Designing a nanobody against a strand surface of BamE

A surface built from beta strands poses an awkward chemical problem, because greasy side chains that favor burial lie beside polar and charged ones that need water or a partner. The site considered here, on the outer membrane protein assembly factor BamE from Brevundimonas, presented that mixture to a nanobody (VHH). All structures were modeled, and the effects on binding are computed estimates that have not been tested by experiment.

Target sequence: MKSKALSALALGAALASAGCVSTGTNFSQSAIDALQPGISTRADAERALGRPNIVTNLQDGTVLLQWMHTQAVLMSAESKHVALIFDANGKFVRVFHQTQTSI

Starting nanobody: QVQLVESGGGLVQPGGSLRLSCAASGIKYEYYLAGWYRQAPGKQRELVARSYSEDILSYADSVKGRFTISRDNDKSTVYLQMNSLKPEDTAVYYCNIVTLNPYDGSTEESWGQGTQVTVSS

Predicted complex (target, then binder):
């Protein structure tokens, strides 16, 4: 039984500014907030947030989708991570975990 | 590593009640999915109850209104209250926990050893 997702941070398009480096799609909080439990689908989430970095399929048909975005500008760094749960029917259940870290 | 130990199974008459407990150790993060599965002889393991959070719960149709999943995060313990038990509820019950590492996004799915529930007169 394989339950561990492969963790892969895709190197995204770098922001073209001096001292700026980023990876992953810069998904927005408003896109997350617009998802409606029981109504929004996995396709809706991918349309709104972009391609997920990690997809995990659980035995009961539950799916975890994760997006990760990091950005470093000069002496500052910001990282954000969201994990969303979808049920076996592909319907959005809730935000499983969300973090934002700044240096 | 997350380790799970189920308890509370046993023999009970139809209409009776049991409360299963799943004591978890090694959970490093407060966010996890919890579930109870069961497997009767010769059958596939099936989901009985899922806790997506303390408040967002899902149940198999065959147990709705009779079973309640709950959790006590302070004790890292997941419960299944089983009321109005029927012979068809006879199975080995397994606890399942899925954790997420917030730093690298890896998930770990953990299972207990199972606890037998037998509903028989």
């Amino acid at each position: 039984m394989k339950s561990k997702a492969l963790s892969a941070l895709a190197l995204g398009a770098a922001l073209a500014s001096a001292g700026c480096v980023s990876t992953g799609t810069n998904f927005s909080q408003s896109a997350i907030d617009a998802l409606q439990p029981g109504i929004s689908t996995r396709a809706d989430a991918e349309r709104a947030l972009g391609r997920p970095n990690i997809v995990t399929n659980l035995q009961d048909g539950t799916v975890l989708l994760q997006w990760m975005h990091t950005q470093a500008v000069l002496m500052s760094a910001e990282s954000k991570h969201v994990a969303l749960i979808f049920d076996a029917n592909g319907k959005f259940v809730r935000v499983f975990h969300q973090t934002q870290t700044s240096i | 590593q997350v380790q799970l130990v189920e308890s509370g199974g046993g023999l009970v008459q139809p209409g009776g009640s049991l409360r299963l407990s799943c004591a978890a150790s090694g959970i490093k993060y407060e966010y996890y999915l919890a579930g109870w599965y069961r497997q009767a002889p010769g059958k596939q393991r099936e989901l009985v109850a899922r806790s997506y959070s303390e408040d967002i719960l899902s149940y198999a149709d065959s147990v709705k209104g009779r079973f309640t999943i709950s959790r006590d995060n302070d004790k890292s313990t997941v419960y299944l209250q089983m009321n109005s038990l029927k012979p068809e509820d006879t199975a080995v019950y397994y606890c399942n926990i899925v954790t997420l590492n917030p730093y690298d996004g890896s998930t770990e799915e953990s299972w207990g050893q199972g606890t037998q529930v037998t509903v028989s007169s």

Residues are numbered sequentially along each chain, without an antibody numbering scheme. In the starting model, the nanobody's Y31, L33 and L100 gathered around target F96, while Y52, S53 and I56 in CDR2 lay near target V93 and R94. Framework R50 formed a salt bridge with target D60, and P102 and G105 in CDR3 made backbone hydrogen bonds to target H81 and Q66, respectively. Each variant was made from, and compared with, the best design so far, called the baseline.

Y31N, in CDR1, was predicted to strengthen binding. The tyrosine had rested against target F96 and H97. Asparagine gave up H97 but stayed against F96 and formed a hydrogen bond to its backbone, while binder L33 lost contact with target I85. A short amide suits an exposed backbone group on a strand, and that pairing may have been worth more than the lost packing. The substitution was carried forward.

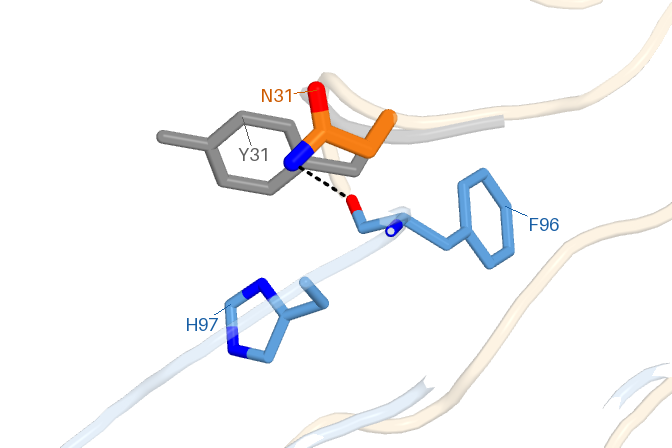
Y31N beside target F96 and H97, with the old side chain in gray, the new one in orange and target residues in blue. The close-ups each come from a single predicted structure, whose polar contacts are dashed; some don't hold up in repeat predictions, and the text doesn't count them.

T107V, in CDR3, came out ahead in the prediction. Threonine had only grazed target T56, L64 and Q66, whereas valine settled against T56 and L64. The two side chains are nearly the same shape, with a methyl in place of a hydroxyl, so the gain plausibly came from offering a nonpolar surface to the leucine. The baseline now contained both Y31N and T107V.

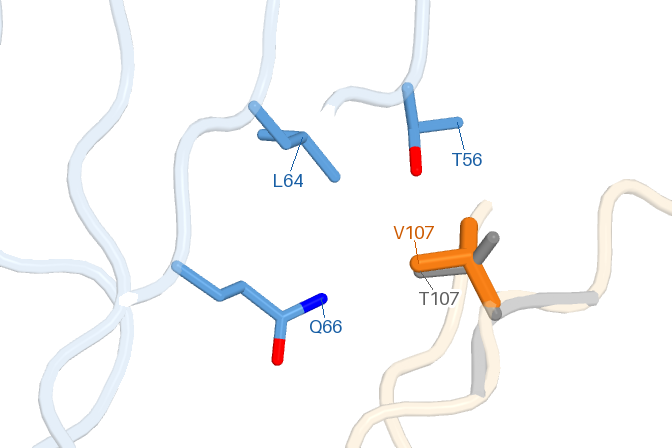
T107V with target T56, L64 and Q66.

D104T, also in CDR3, left predicted binding about the same. Both residues merely brushed target I54 and M68, so removing the charge produced no real packing there. Binder E109 gained contact with target L58, but the substitution was not kept.

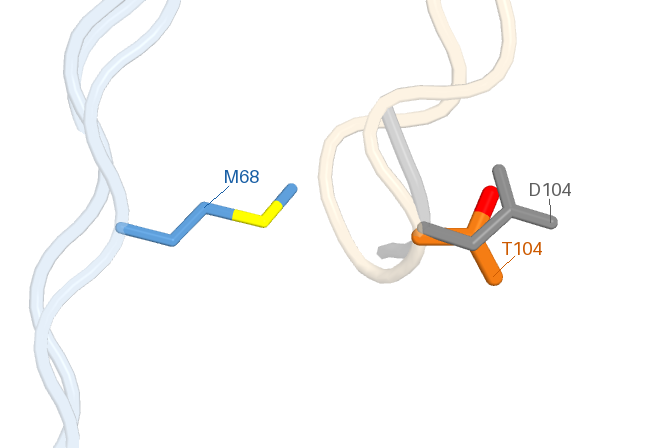
D104T next to target M68.

S53D, in CDR2, came out level with the baseline and was set aside. Serine already lay against target R94, and aspartate kept that contact while adding a salt bridge. The cost of taking water away from the charges may have offset their attraction.

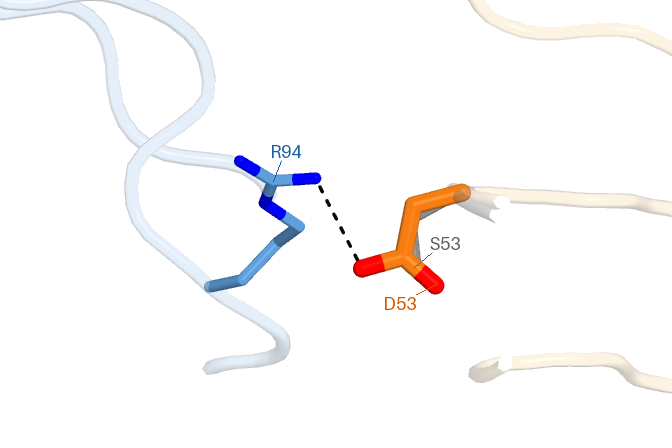
S53D alongside target R94.

K28N, in CDR1, made no appreciable difference to the prediction. Neither side chain had a lasting contact with BamE. A backbone hydrogen bond from binder Y52 to target R94, present at the start but absent from the baseline, reappeared without evident benefit. K28 stayed.

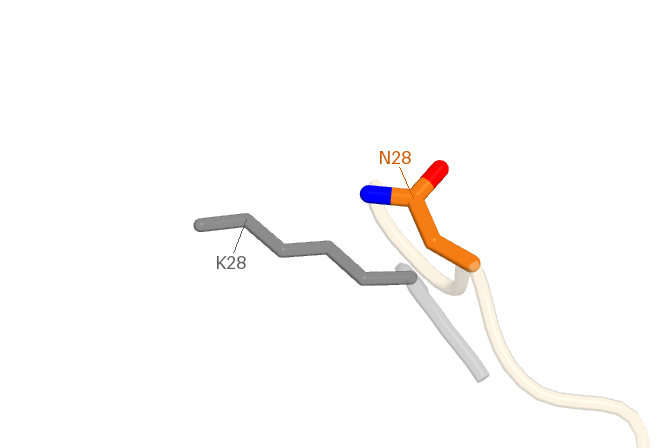
K28N, with no target residue near enough to draw.

With L33F, in CDR1, the nanobody was less likely to bind, by the model. Leucine had touched target F96, and phenylalanine reached L58 and I85 as well. Binder Y52 gained hydrogen bonds to target T62 and R94, while binder L100 lost contact with target Q66. The larger ring may have disturbed the neighboring fit, though the contacts alone did not explain the result. Leucine was retained.

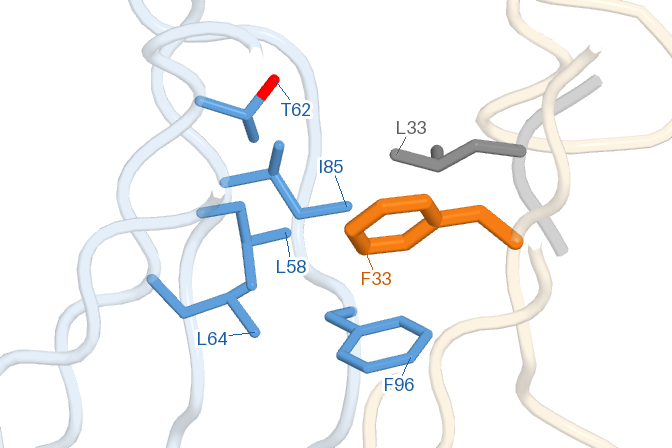
L33F among target L58, T62, L64, I85 and F96.

S106I, in CDR3, was predicted to neither strengthen nor weaken binding, and was dropped. Like serine, isoleucine found no steady partner, so its greasy surface apparently went unused. New contacts elsewhere, from binder L33, Y37 and E109 to target I85, D60 and L58, respectively, brought no net gain.

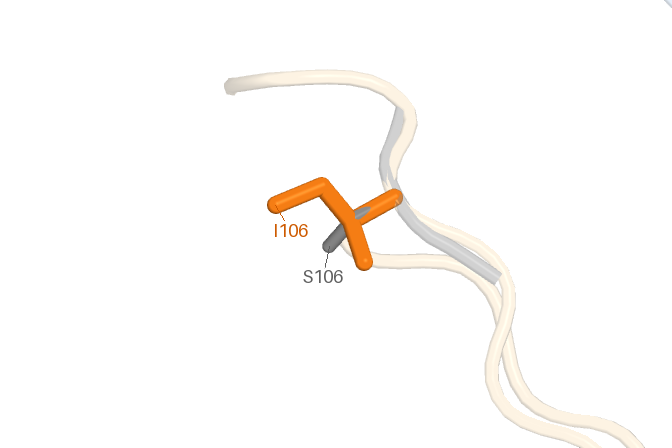
S106I, with no target residue within drawing range.

L57T, in CDR2, finished about even with the baseline in the prediction. Neither residue engaged the target consistently. Binder Y37 gained a hydrogen bond to the backbone of target D60, and the bond between binder Y52 and target R94 returned, but the baseline stood.

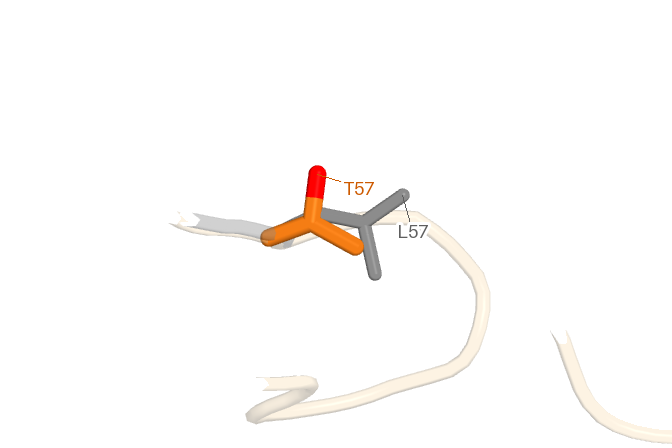
L57T, shown without target residues because none lay close enough.

E109G, in CDR3, left the predicted binding essentially unchanged. Glutamate had only skimmed target L58 and Q59, and glycine made no stable contact, suggesting that there had been little to lose. Binder Y52 again bonded to target R94. The substitution was not adopted.

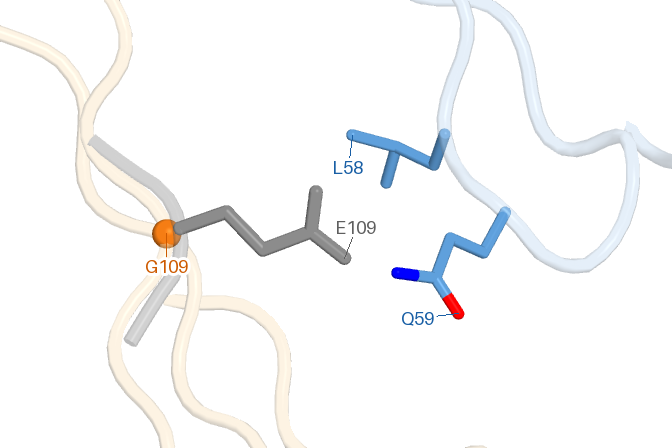
E109G near target L58 and Q59.

The Y32V variant, altered in CDR1, was about as likely to bind as the baseline, by the model, and was not kept. Both residues made only glancing contact with target F96, although the position sat between two interface residues. Binder Y52 regained its bond to target R94, and binder L100 lost contact with target Q66.

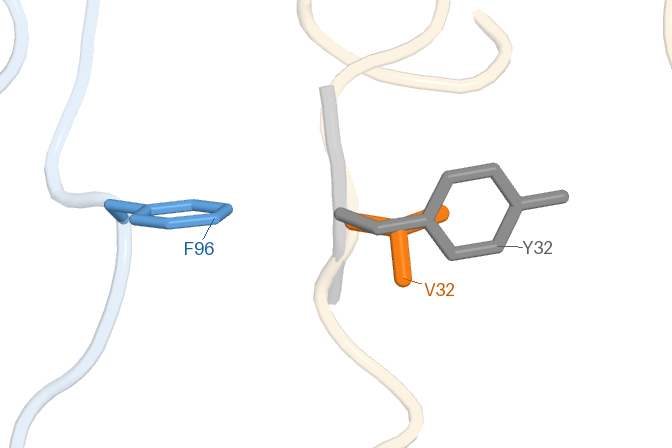
Y32V with target F96.

S53N, in CDR2, came out neither ahead nor behind in the prediction. Asparagine lost serine's contact with target R94, binder N31 let go of target F96, and binder L47 left target D60. In exchange, binder L33 reached target I85, and binder Y37 and R50 formed hydrogen bonds to target D60 and T62, respectively. These shifts may have balanced out, and serine remained.

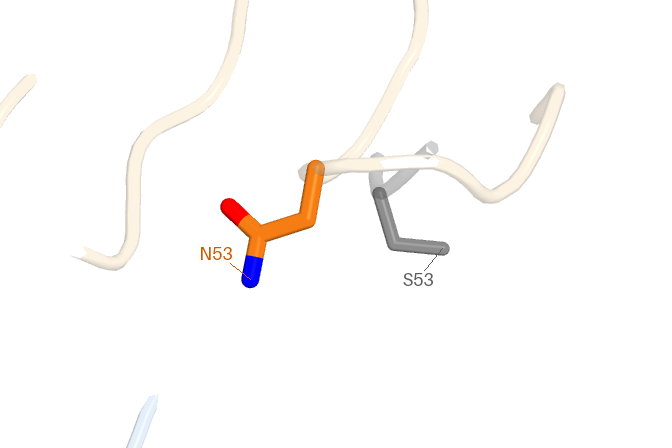
S53N, with the old binder overlaid on the new pose and no target residue close enough to draw.

D104N, in CDR3, had no clear effect on predicted binding and was not retained. Asparagine stayed at the fringe of target I54 and M68, as aspartate and threonine had. Taken together, the variants suggested that a charge here mattered little.

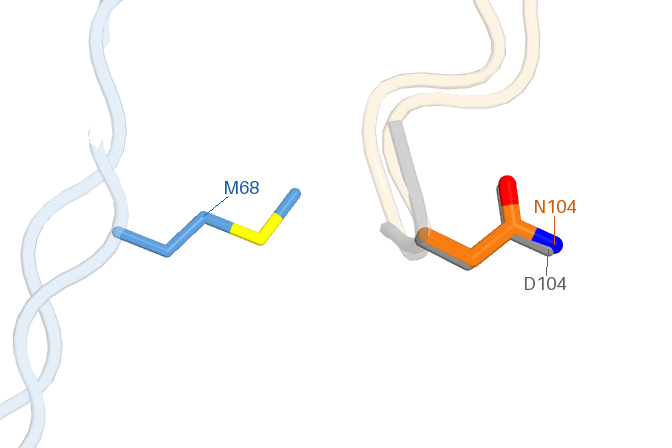
D104N beside target M68.

I56M, in CDR2, roughly matched the baseline in the prediction. Methionine kept isoleucine's contact with target R94 and extended to V93. Binder N31 and Y52 also gained hydrogen bonds to R94, and binder L33 touched target I85. The cost of ordering a flexible side chain might have absorbed any benefit, and isoleucine stayed.

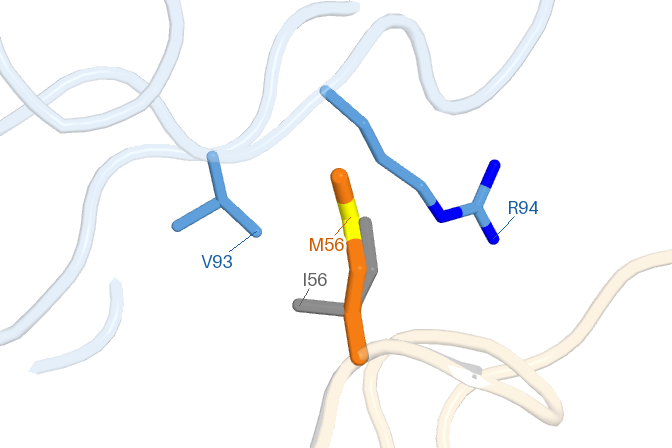
I56M with target V93 and R94.

Y52L, in CDR2, was predicted to weaken binding. Tyrosine had spanned target I85 and V93, while leucine reached only V93, although it made the backbone hydrogen bond to target R94. Binder I56 also lost contact with R94, and binder R50 gained packing against target D60. The aromatic ring probably covered this nonpolar patch better than the shorter leucine could, and tyrosine was kept.

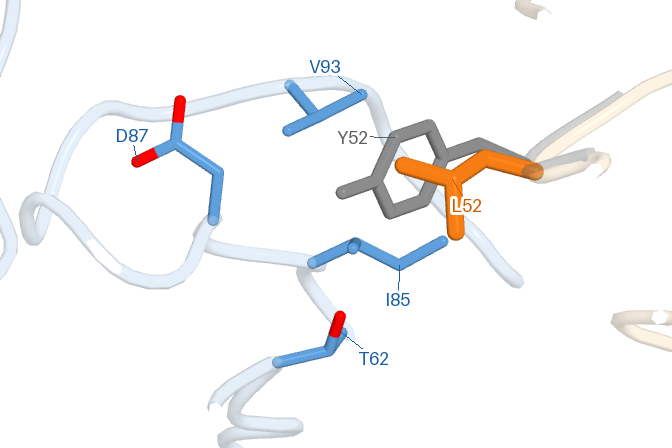
Y52L among target T62, I85, D87 and V93.

P102M, in CDR3, came out behind in the prediction and was discarded. Methionine preserved the backbone hydrogen bond to target H81 and the contact with H97, and added packing against H81. However, binder L100 lost its own contact with H97. Proline restricts the backbone, so it may have held the loop in a shape that served its neighbors.

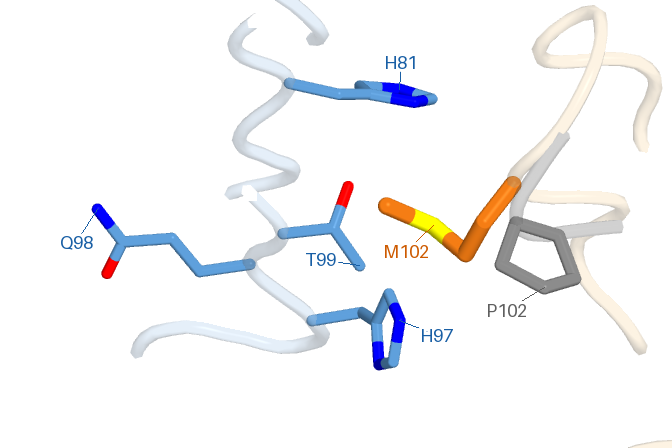
P102M with target H81, H97, Q98 and T99.

L100Y, in CDR3, made binding less likely, by the model. Leucine had nestled against target Q66, F96 and H97. Tyrosine kept those partners, reached target A83 and formed a hydrogen bond to target H81, while binder Y52 bonded to target R94 again. The added contacts did not account for the setback, which could have reflected crowding or the cost of burying a hydroxyl. Leucine remained.

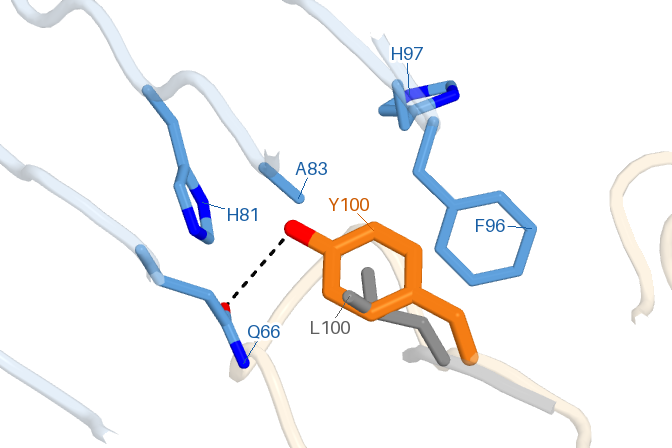
L100Y amid target Q66, H81, A83, F96 and H97.

The best design overall carried Y31N and T107V. It was predicted to bind more strongly than the starting nanobody, and its interface was modeled with confidence.

Final nanobody: QVQLVESGGGLVQPGGSLRLSCAASGIKYENYLAGWYRQAPGKQRELVARSYSEDILSYADSVKGRFTISRDNDKSTVYLQMNSLKPEDTAVYYCNIVTLNPYDGSVEESWGQGTQVTVSS

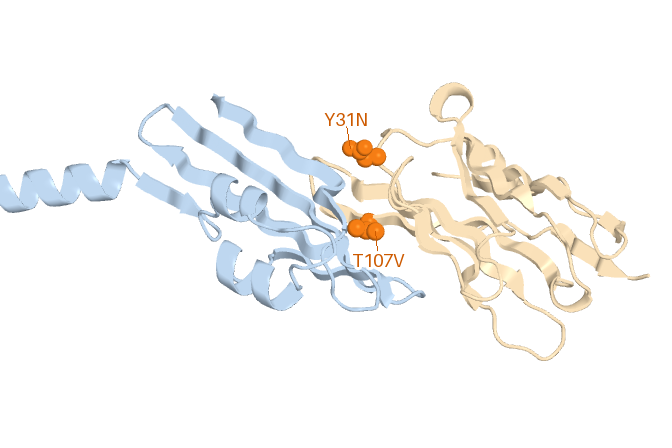
The whole final complex, with the target in pale blue, the binder in pale orange and side chains that differ from the start as orange spheres.

For this target, the predictions favored a short amide at binder position 31, able to pair with the backbone of target F96, and a small nonpolar side chain at 107, against target T56 and L64. They preferred leucine to the aromatic residues tried at 33 and 100 around target F96, tyrosine to leucine at 52 over target I85 and V93, and proline to methionine at 102. The modeled interface also included binder Y37, L47 and R50 around target D60, and binder V98, G105 and W111 at target L58, Q66 and Q59, respectively, though none of these was varied.

The substitutions tried at binder positions 28, 32, 53, 56, 57, 104, 106 and 109 offered no predicted advantage. The predictions argued against adding bulk at 33 or 100, trimming the ring at 52, or giving up the proline at 102. They also gave little reason to pursue extra contacts for their own sake, since several side chains touched more of BamE and still came out level or behind.